# Substitutions Across a Nanobody Interface on a Bacterial Histidine Kinase

## The starting interface

The target is a histidine kinase from Bacteria, one of a family of signalling enzymes; the chain used here may be a single domain of it.

Target sequence: MTFQELQPKVTELLSQGGISRDEKLKNLCGLLSDTISHYDWVGFYFADHETRTLHLGPYVGAETDHTVIPFGKGICGQVAESNANFVVPDVKAQDNYIACSLTVKSEIVVPLFVHGKNIGQIDIDSHVLDPFTKEDETFLEFVNQEVAKLF

The binder is a nanobody of 126 residues, and its starting form serves as the first reference.

Starting design: QVQLVESGGGLVQAGGSLRLSCAASGRTDSIYYMGWFRQAQGKEREFVATINMKTGRTYYTNSVKGRFTISRDDATNTVYLQMNSLKPEDTAIYYCAARVSKAGFLYYKPSDWDYWGQGTQVTVSS

A model of the two together, with the target as the first chain:
Amino acid sequence: MTFQELQPKVTELLSQGGISRDEKLKNLCGLLSDTISHYDWVGFYFADHETRTLHLGPYVGAETDHTVIPFGKGICGQVAESNANFVVPDVKAQDNYIACSLTVKSEIVVPLFVHGKNIGQIDIDSHVLDPFTKEDETFLEFVNQEVAKLF
Amino acid sequence: QVQLVESGGGLVQAGGSLRLSCAASGRTDSIYYMGWFRQAQGKEREFVATINMKTGRTYYTNSVKGRFTISRDDATNTVYLQMNSLKPEDTAIYYCAARVSKAGFLYYKPSDWDYWGQGTQVTVSS
């Protein structure tokens, strides 16, 4: 299934009635992880700008102890400050990396903007080296545009 | 090439409990999701619960959260629906379903499921 074919399913899932926003986001993480073979961990972090920390939201994949991440720390914390996508082909090449598990080899983080404010991010871990392309970035930007409508 | 057999339906008083079972046979190694739907008289079939057979990840419809639990027995390719605190509005035919592909799967849609059981009646008396 291509990213273009997956886009209408993302929109349909997020329009589902009778469930909370957090449940929609968990379901979305499941859809992405099930459909895209190199999306081994899919989750959201939400920014607290008063404390300058990211807080783990809904996710799918291996359990993690990284429930609160300071701004500037690790790949996610760097995106919270830069407001830019961060594509990491090989996590071992990063000096400022918070290791989640031995099986994670690459990561992509795309910031979530609502009315021009960075309120969080989508975070994808992969067990494959260098799997993320411009098509992944474009798709995840689309996903975050749809997620922004829930805020 | 997958067969699903439900059991455990019956009549129960409100506030009671019931456990449904669904045994899968045939090409069970191809199953990614198993789940439960229900259909009350005069209504459309609605999603109840599902479990990812590879990861154990579960999803529930809001009206059953905290009351129903889906689980699996990997050794027997069987899924269970433990139904507690039953209400008259839970009265329905309960169907087991299976999905053999994970891509693009919207688990709450009956049309996205590949195989279905024959259904088992659950009746909750007031």

Every structure and binding outcome described here is a computed estimate drawn from predicted interfaces; none has been measured.

The modelled nanobody sits on a surface built largely from target helices and loops. From CDR1, Y33 hydrogen-bonds to target D34 and packs against it. From CDR2, R57 forms a salt bridge with D34 and packs on V60, while Y59 lies on N27. Two framework residues contribute: N62 hydrogen-bonds to the backbone of G18 and packs on I19, and K65 pairs with E23.

CDR3 supplies the rest. K102 lies against D34, A103 against T35, and the backbone of G104 hydrogen-bonds to K9 and T35. L106 fills a patch formed by E12, L13 and L31. Y107 hydrogen-bonds to N27 and packs on it, Y108 rests on Q16, and K109 forms a salt bridge with E12.

## The CDR3 contact surface and CDR1

The first mutant combines A to S at position 103 with Y to W at position 108. The double mutation is predicted to spare affinity for the target, and the reference stays in place. In CDR3, S103 keeps only marginal contact with M1, D34 and T35, where A103 packed on T35. W108 still covers Q16 and adds L13, plausibly because its aromatic surface is larger. The two changes may offset each other, but the pair cannot show this.

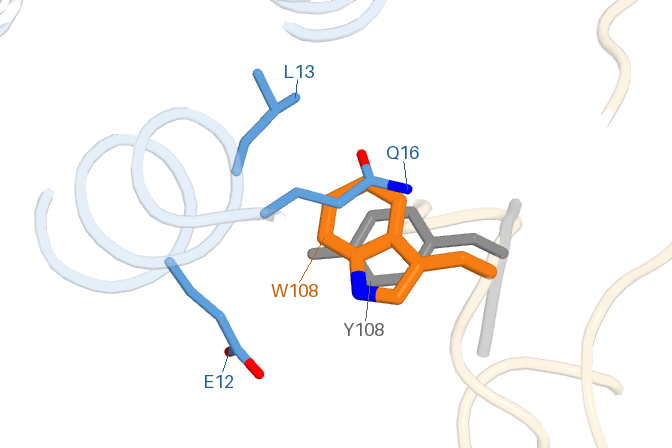
Close-up of Y108W, with the old side chain in gray, the new one in orange and target residues E12, L13 and Q16 in blue. Each close-up shows one of several predicted models, with close polar atoms joined by dashes; the description keeps to bonds found in a majority of the models.

The next mutant joins Y to K at position 32 in CDR1 with A to S at position 103. This variant's affinity probably sinks far below the reference, which is retained. Y32 has no steady target contact to lose, and A103 offers only its packing on T35. The model no longer settles on a dependable pose, so the contacts do not explain the size of the drop or assign it to either substitution.

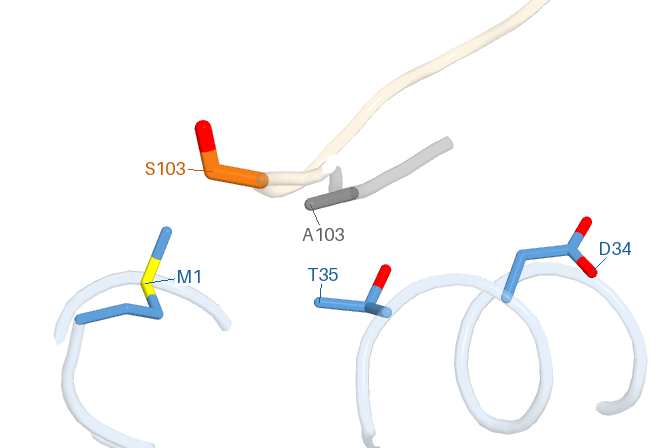
Close-up of A103S near target residues M1, D34 and T35.

L to Y at position 106 is tested alone. The L106Y variant's engagement with the target likely fades severely, and the reference is unchanged. L106 packs on E12, L13 and L31 from CDR3; with tyrosine, the predicted placement becomes unreliable. A likely reason is that the bulkier, more polar side chain suits this partly greasy patch less well.

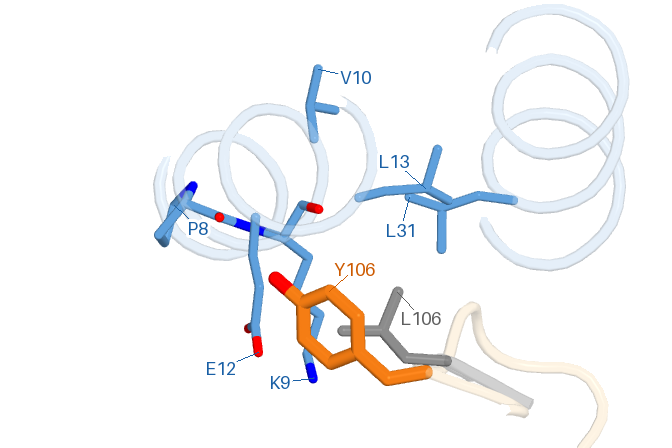
Close-up of L106Y, laid onto the earlier design's pose, with target residues P8, K9, V10, E12, L13 and L31.

K to L at position 102 is another single substitution. The K102L mutation is predicted to spare affinity for the target, though it does not displace the reference. L102 still packs on D34, as K102 did, while neighbouring A103 loses its packing on T35. This suggests that the lysine's positive charge is not essential here.

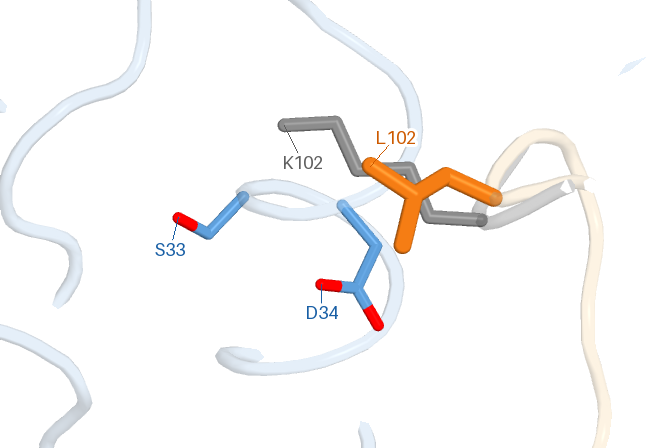
Close-up of K102L beside target residues S33 and D34.

Y to E at position 33 is then paired with L to T at position 106. The double variant's affinity probably sinks far below the reference, which remains in use. Y33 hydrogen-bonds to D34, and L106 covers E12, L13 and L31; the mutant yields no trustworthy arrangement for either replacement. Placing a negative glutamate near the negative D34 probably invites repulsion, but the smaller, more polar T106 could also contribute.

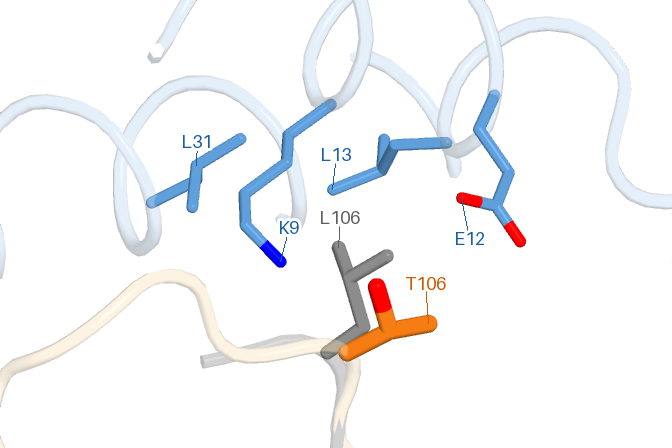
Close-up of L106T, laid onto the earlier design's pose, with target residues K9, E12, L13 and L31.

Y to S at position 108 stands alone. The Y108S variant's engagement with the target likely fades severely, so the reference holds. Y108 packs on Q16 in the reference, whereas the serine version has no well-defined binding pose. Serine is small and lacks an aromatic ring, which probably leaves too little surface at this position.

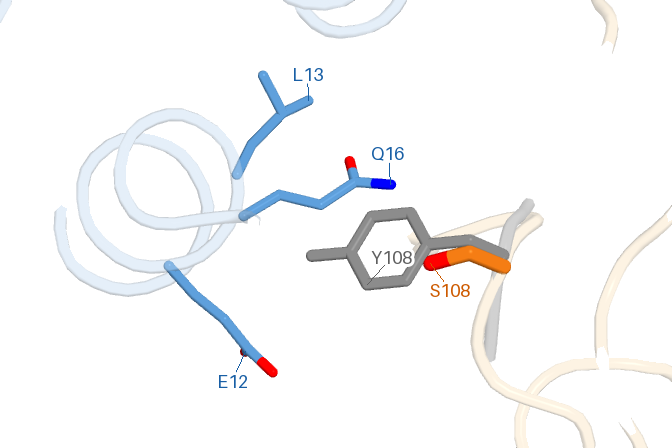
Close-up of Y108S, laid onto the earlier design's pose, with target residues E12, L13 and Q16.

## CDR2 and the CDR3 residues around it

The next mutant carries R to Y at position 57, Y to F at position 108 and K to R at position 109. The triple mutation is predicted to compromise affinity for the target severely, and the reference is kept. R57 pairs with D34 and packs on V60, Y108 covers Q16, and K109 pairs with E12. These contacts cannot be traced reliably in the mutant. Loss of the positive charge at position 57 is a plausible cause, but the three effects are not separated.

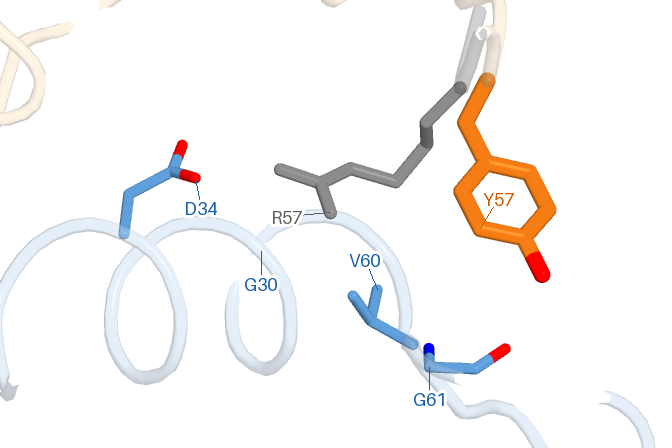
Close-up of R57Y, laid onto the earlier design's pose, with target residues G30, D34, V60 and G61.

R to K at position 57, L to N at position 106 and D to Y at position 112 come together next. This variant's affinity probably sinks far below the reference, which is not replaced. K57 retains a positive charge, but N106 puts a polar side chain where L106 packed on E12, L13 and L31, a likely liability. D112, near the end of CDR3, makes only slight contact with K9. The resulting pose is too uncertain to apportion blame.

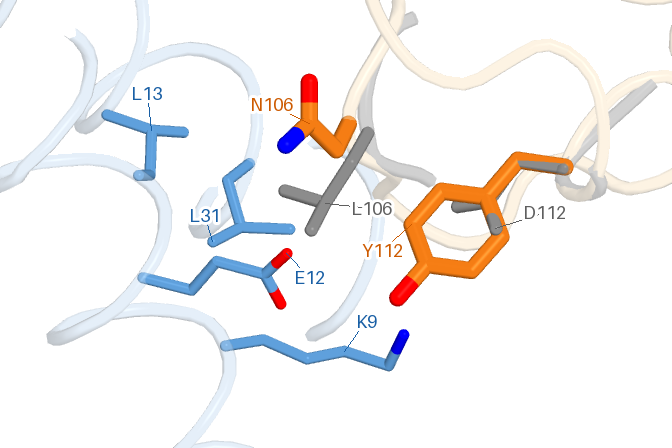
Close-up of L106N and D112Y, laid onto the earlier design's pose, with target residues K9, E12, L13 and L31.

Another mutant combines Y to D at position 59, G to M at position 104 and F to V at position 105. Its engagement with the target likely fades severely, leaving the reference unchanged. Y59 packs on N27, G104 hydrogen-bonds through its backbone to K9 and T35, and F105 only grazes L31. None of these contacts can be placed with confidence afterward. Aspartate lacks tyrosine's aromatic surface, and methionine adds bulk at the glycine; either could plausibly hurt.

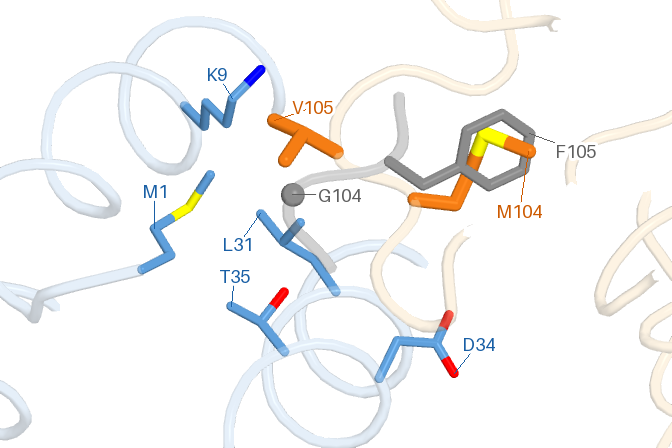
Close-up of G104M and F105V, laid onto the earlier design's pose, with target residues M1, K9, L31, D34 and T35.

R to F at position 57 isolates that CDR2 site. The R57F mutation is predicted to compromise affinity for the target severely, and the reference stands. R57 both pairs with D34 and packs on V60. Phenylalanine offers greasy surface but no charge, so losing the salt bridge probably matters; the predicted complex lacks a credible pose.

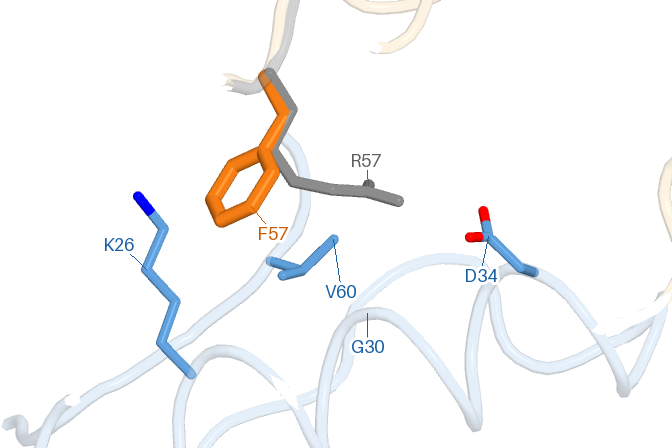
Close-up of R57F, laid onto the earlier design's pose, with target residues K26, G30, D34 and V60.

## CDR1 and CDR3 in combination

Y to N at position 33, K to Q at position 102 and L to Y at position 106 form the next mutant. The triple variant's affinity probably sinks far below the reference, which carries on. Y33 and K102 both meet D34, while L106 packs on E12, L13 and L31. The new interface cannot be modelled with assurance. Because L106Y alone is already predicted to be severely damaging, it probably contributes here; the other two effects remain unresolved.

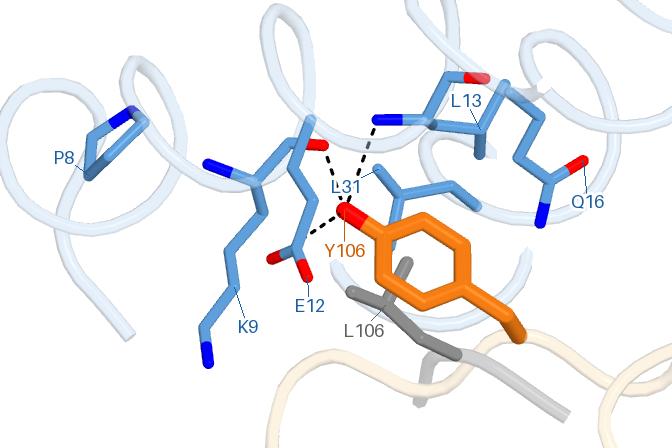
Close-up of L106Y with target residues P8, K9, E12, L13, Q16 and L31.

F to L at position 105 accompanies Y to W at position 108. This variant's engagement with the target likely intensifies, and both substitutions pass into a new reference. L105 touches L31 as lightly as F105 did. W108 packs on E12, L13 and Q16, where Y108 packed on Q16 alone, and the unchanged N52 in CDR2 gains a hydrogen bond to D34. The broader aromatic surface of tryptophan is a plausible contributor, though the pair does not isolate it.

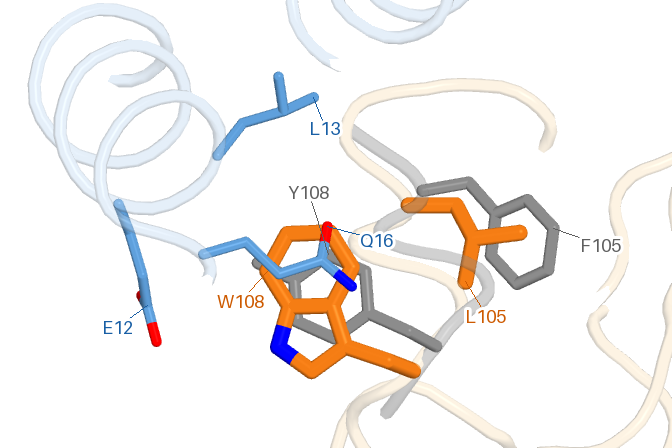
Close-up of Y108W and F105L with target residues E12, L13 and Q16.

## Positions outside the direct contacts

T to S at position 55 in CDR2 joins S to E at position 111 and W to Y at position 113, both in CDR3. The triple mutation is predicted to boost affinity for the target, and all three substitutions enter the reference. None of these positions has a steady target contact before or after. The visible gain is elsewhere: Y107 adds a hydrogen bond to Q16. An indirect effect is possible, but the contacts do not show which substitution produces it.

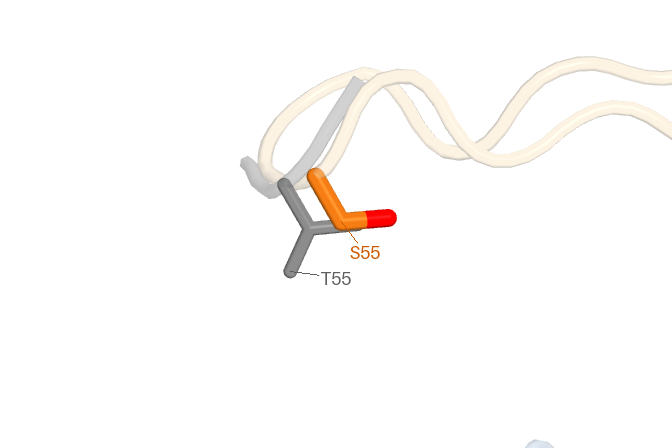
Close-up of T55S, with no target residue close enough to be drawn.

K to N at position 102, A to H at position 103 and K to R at position 109 are tested on this updated reference. The triple variant's affinity probably sinks far below it, and none of the three is carried forward. K102 packs on D34, A103 on T35, and K109 pairs with E12; the mutant gives no clear view of their replacements. Histidine is much larger than alanine, so crowding at position 103 is one possible cause among the three changes.

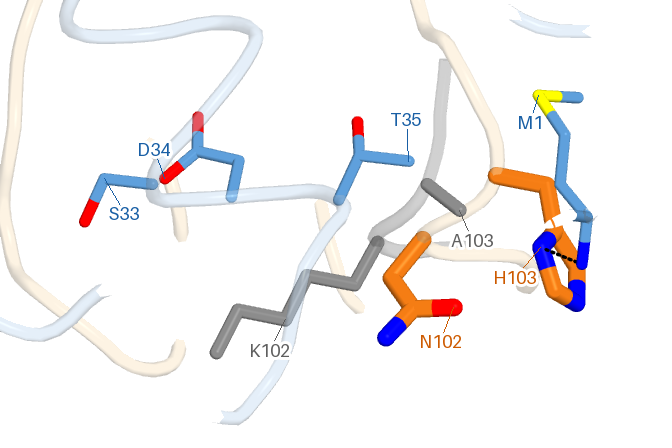
Close-up of A103H and K102N with target residues M1, S33, D34 and T35.

Y to K at position 32 now appears alone, on the updated reference. The Y32K variant's engagement with the target likely intensifies, and K32 is carried forward. Neither Y32 nor K32 makes a steady target contact, so the listed contacts do not explain the gain. The contrast with the earlier Y32K and A103S pair shows only that the result depends on its companions or background.

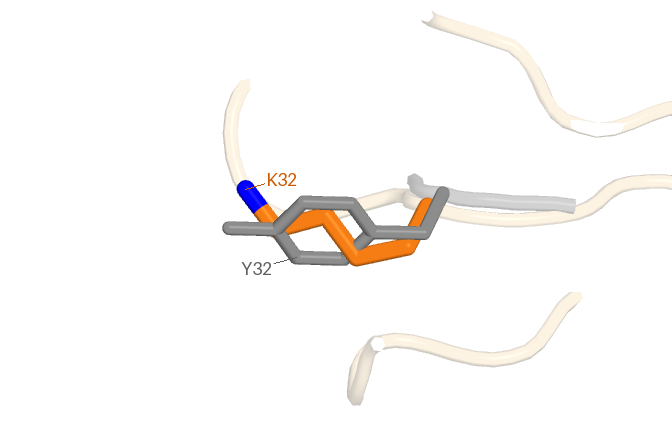
Close-up of Y32K, with no target residue close enough to be drawn.

## The final interface and what the target favors

The overall best design is this last reference, carrying Y32K, T55S, F105L, Y108W, S111E and W113Y. Its predicted binding is far better than that of the starting design, and its modelled interface is confident.

Final design: QVQLVESGGGLVQAGGSLRLSCAASGRTDSIKYMGWFRQAQGKEREFVATINMKSGRTYYTNSVKGRFTISRDDATNTVYLQMNSLKPEDTAIYYCAARVSKAGLLYWKPEDYDYWGQGTQVTVSS

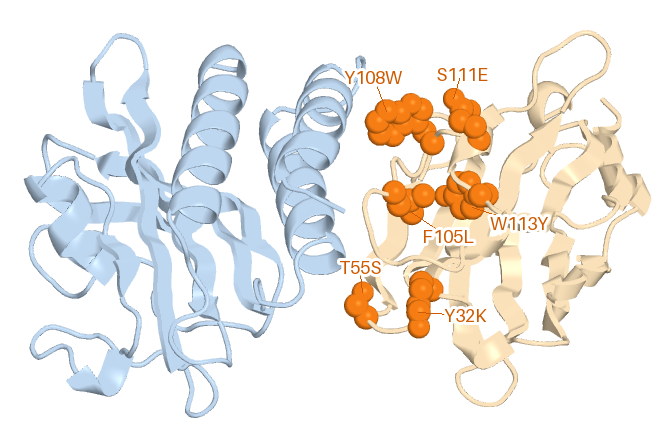
The whole final complex, with the target in pale blue, the binder in pale orange, and side chains that differ from the start shown as orange spheres.

The predictions favor an interface centred on target D34, which meets Y33, N52, R57 and K102 of the binder. Position 57 appears to need a positive charge: phenylalanine alone is severely unfavorable, while lysine remains unresolved because it was tested only in company. At position 33, tyrosine is the safer choice, since glutamate and asparagine appear only in failing combinations. Position 102 seems more forgiving, as leucine is tolerated.

Against E12 and L13, the predictions favor leucine at position 106. Tyrosine fails there alone, and threonine and asparagine fail in combinations. Position 108 favors a broad aromatic side chain: serine alone is severely unfavorable, tryptophan appears in a neutral pair and an improved one, and phenylalanine is unresolved. K109 is best kept for its salt bridge with E12, although arginine was never tested alone.

Small residues at positions 103 and 104 look prudent, with the evidence against larger ones coming only from combinations. Y59, N62, K65 and Y107 supply further contacts worth preserving. D112 also forms a salt bridge with K9 in the final model. Finally, positions without direct contacts deserve attention too, but their effects should be tested singly and in the current background.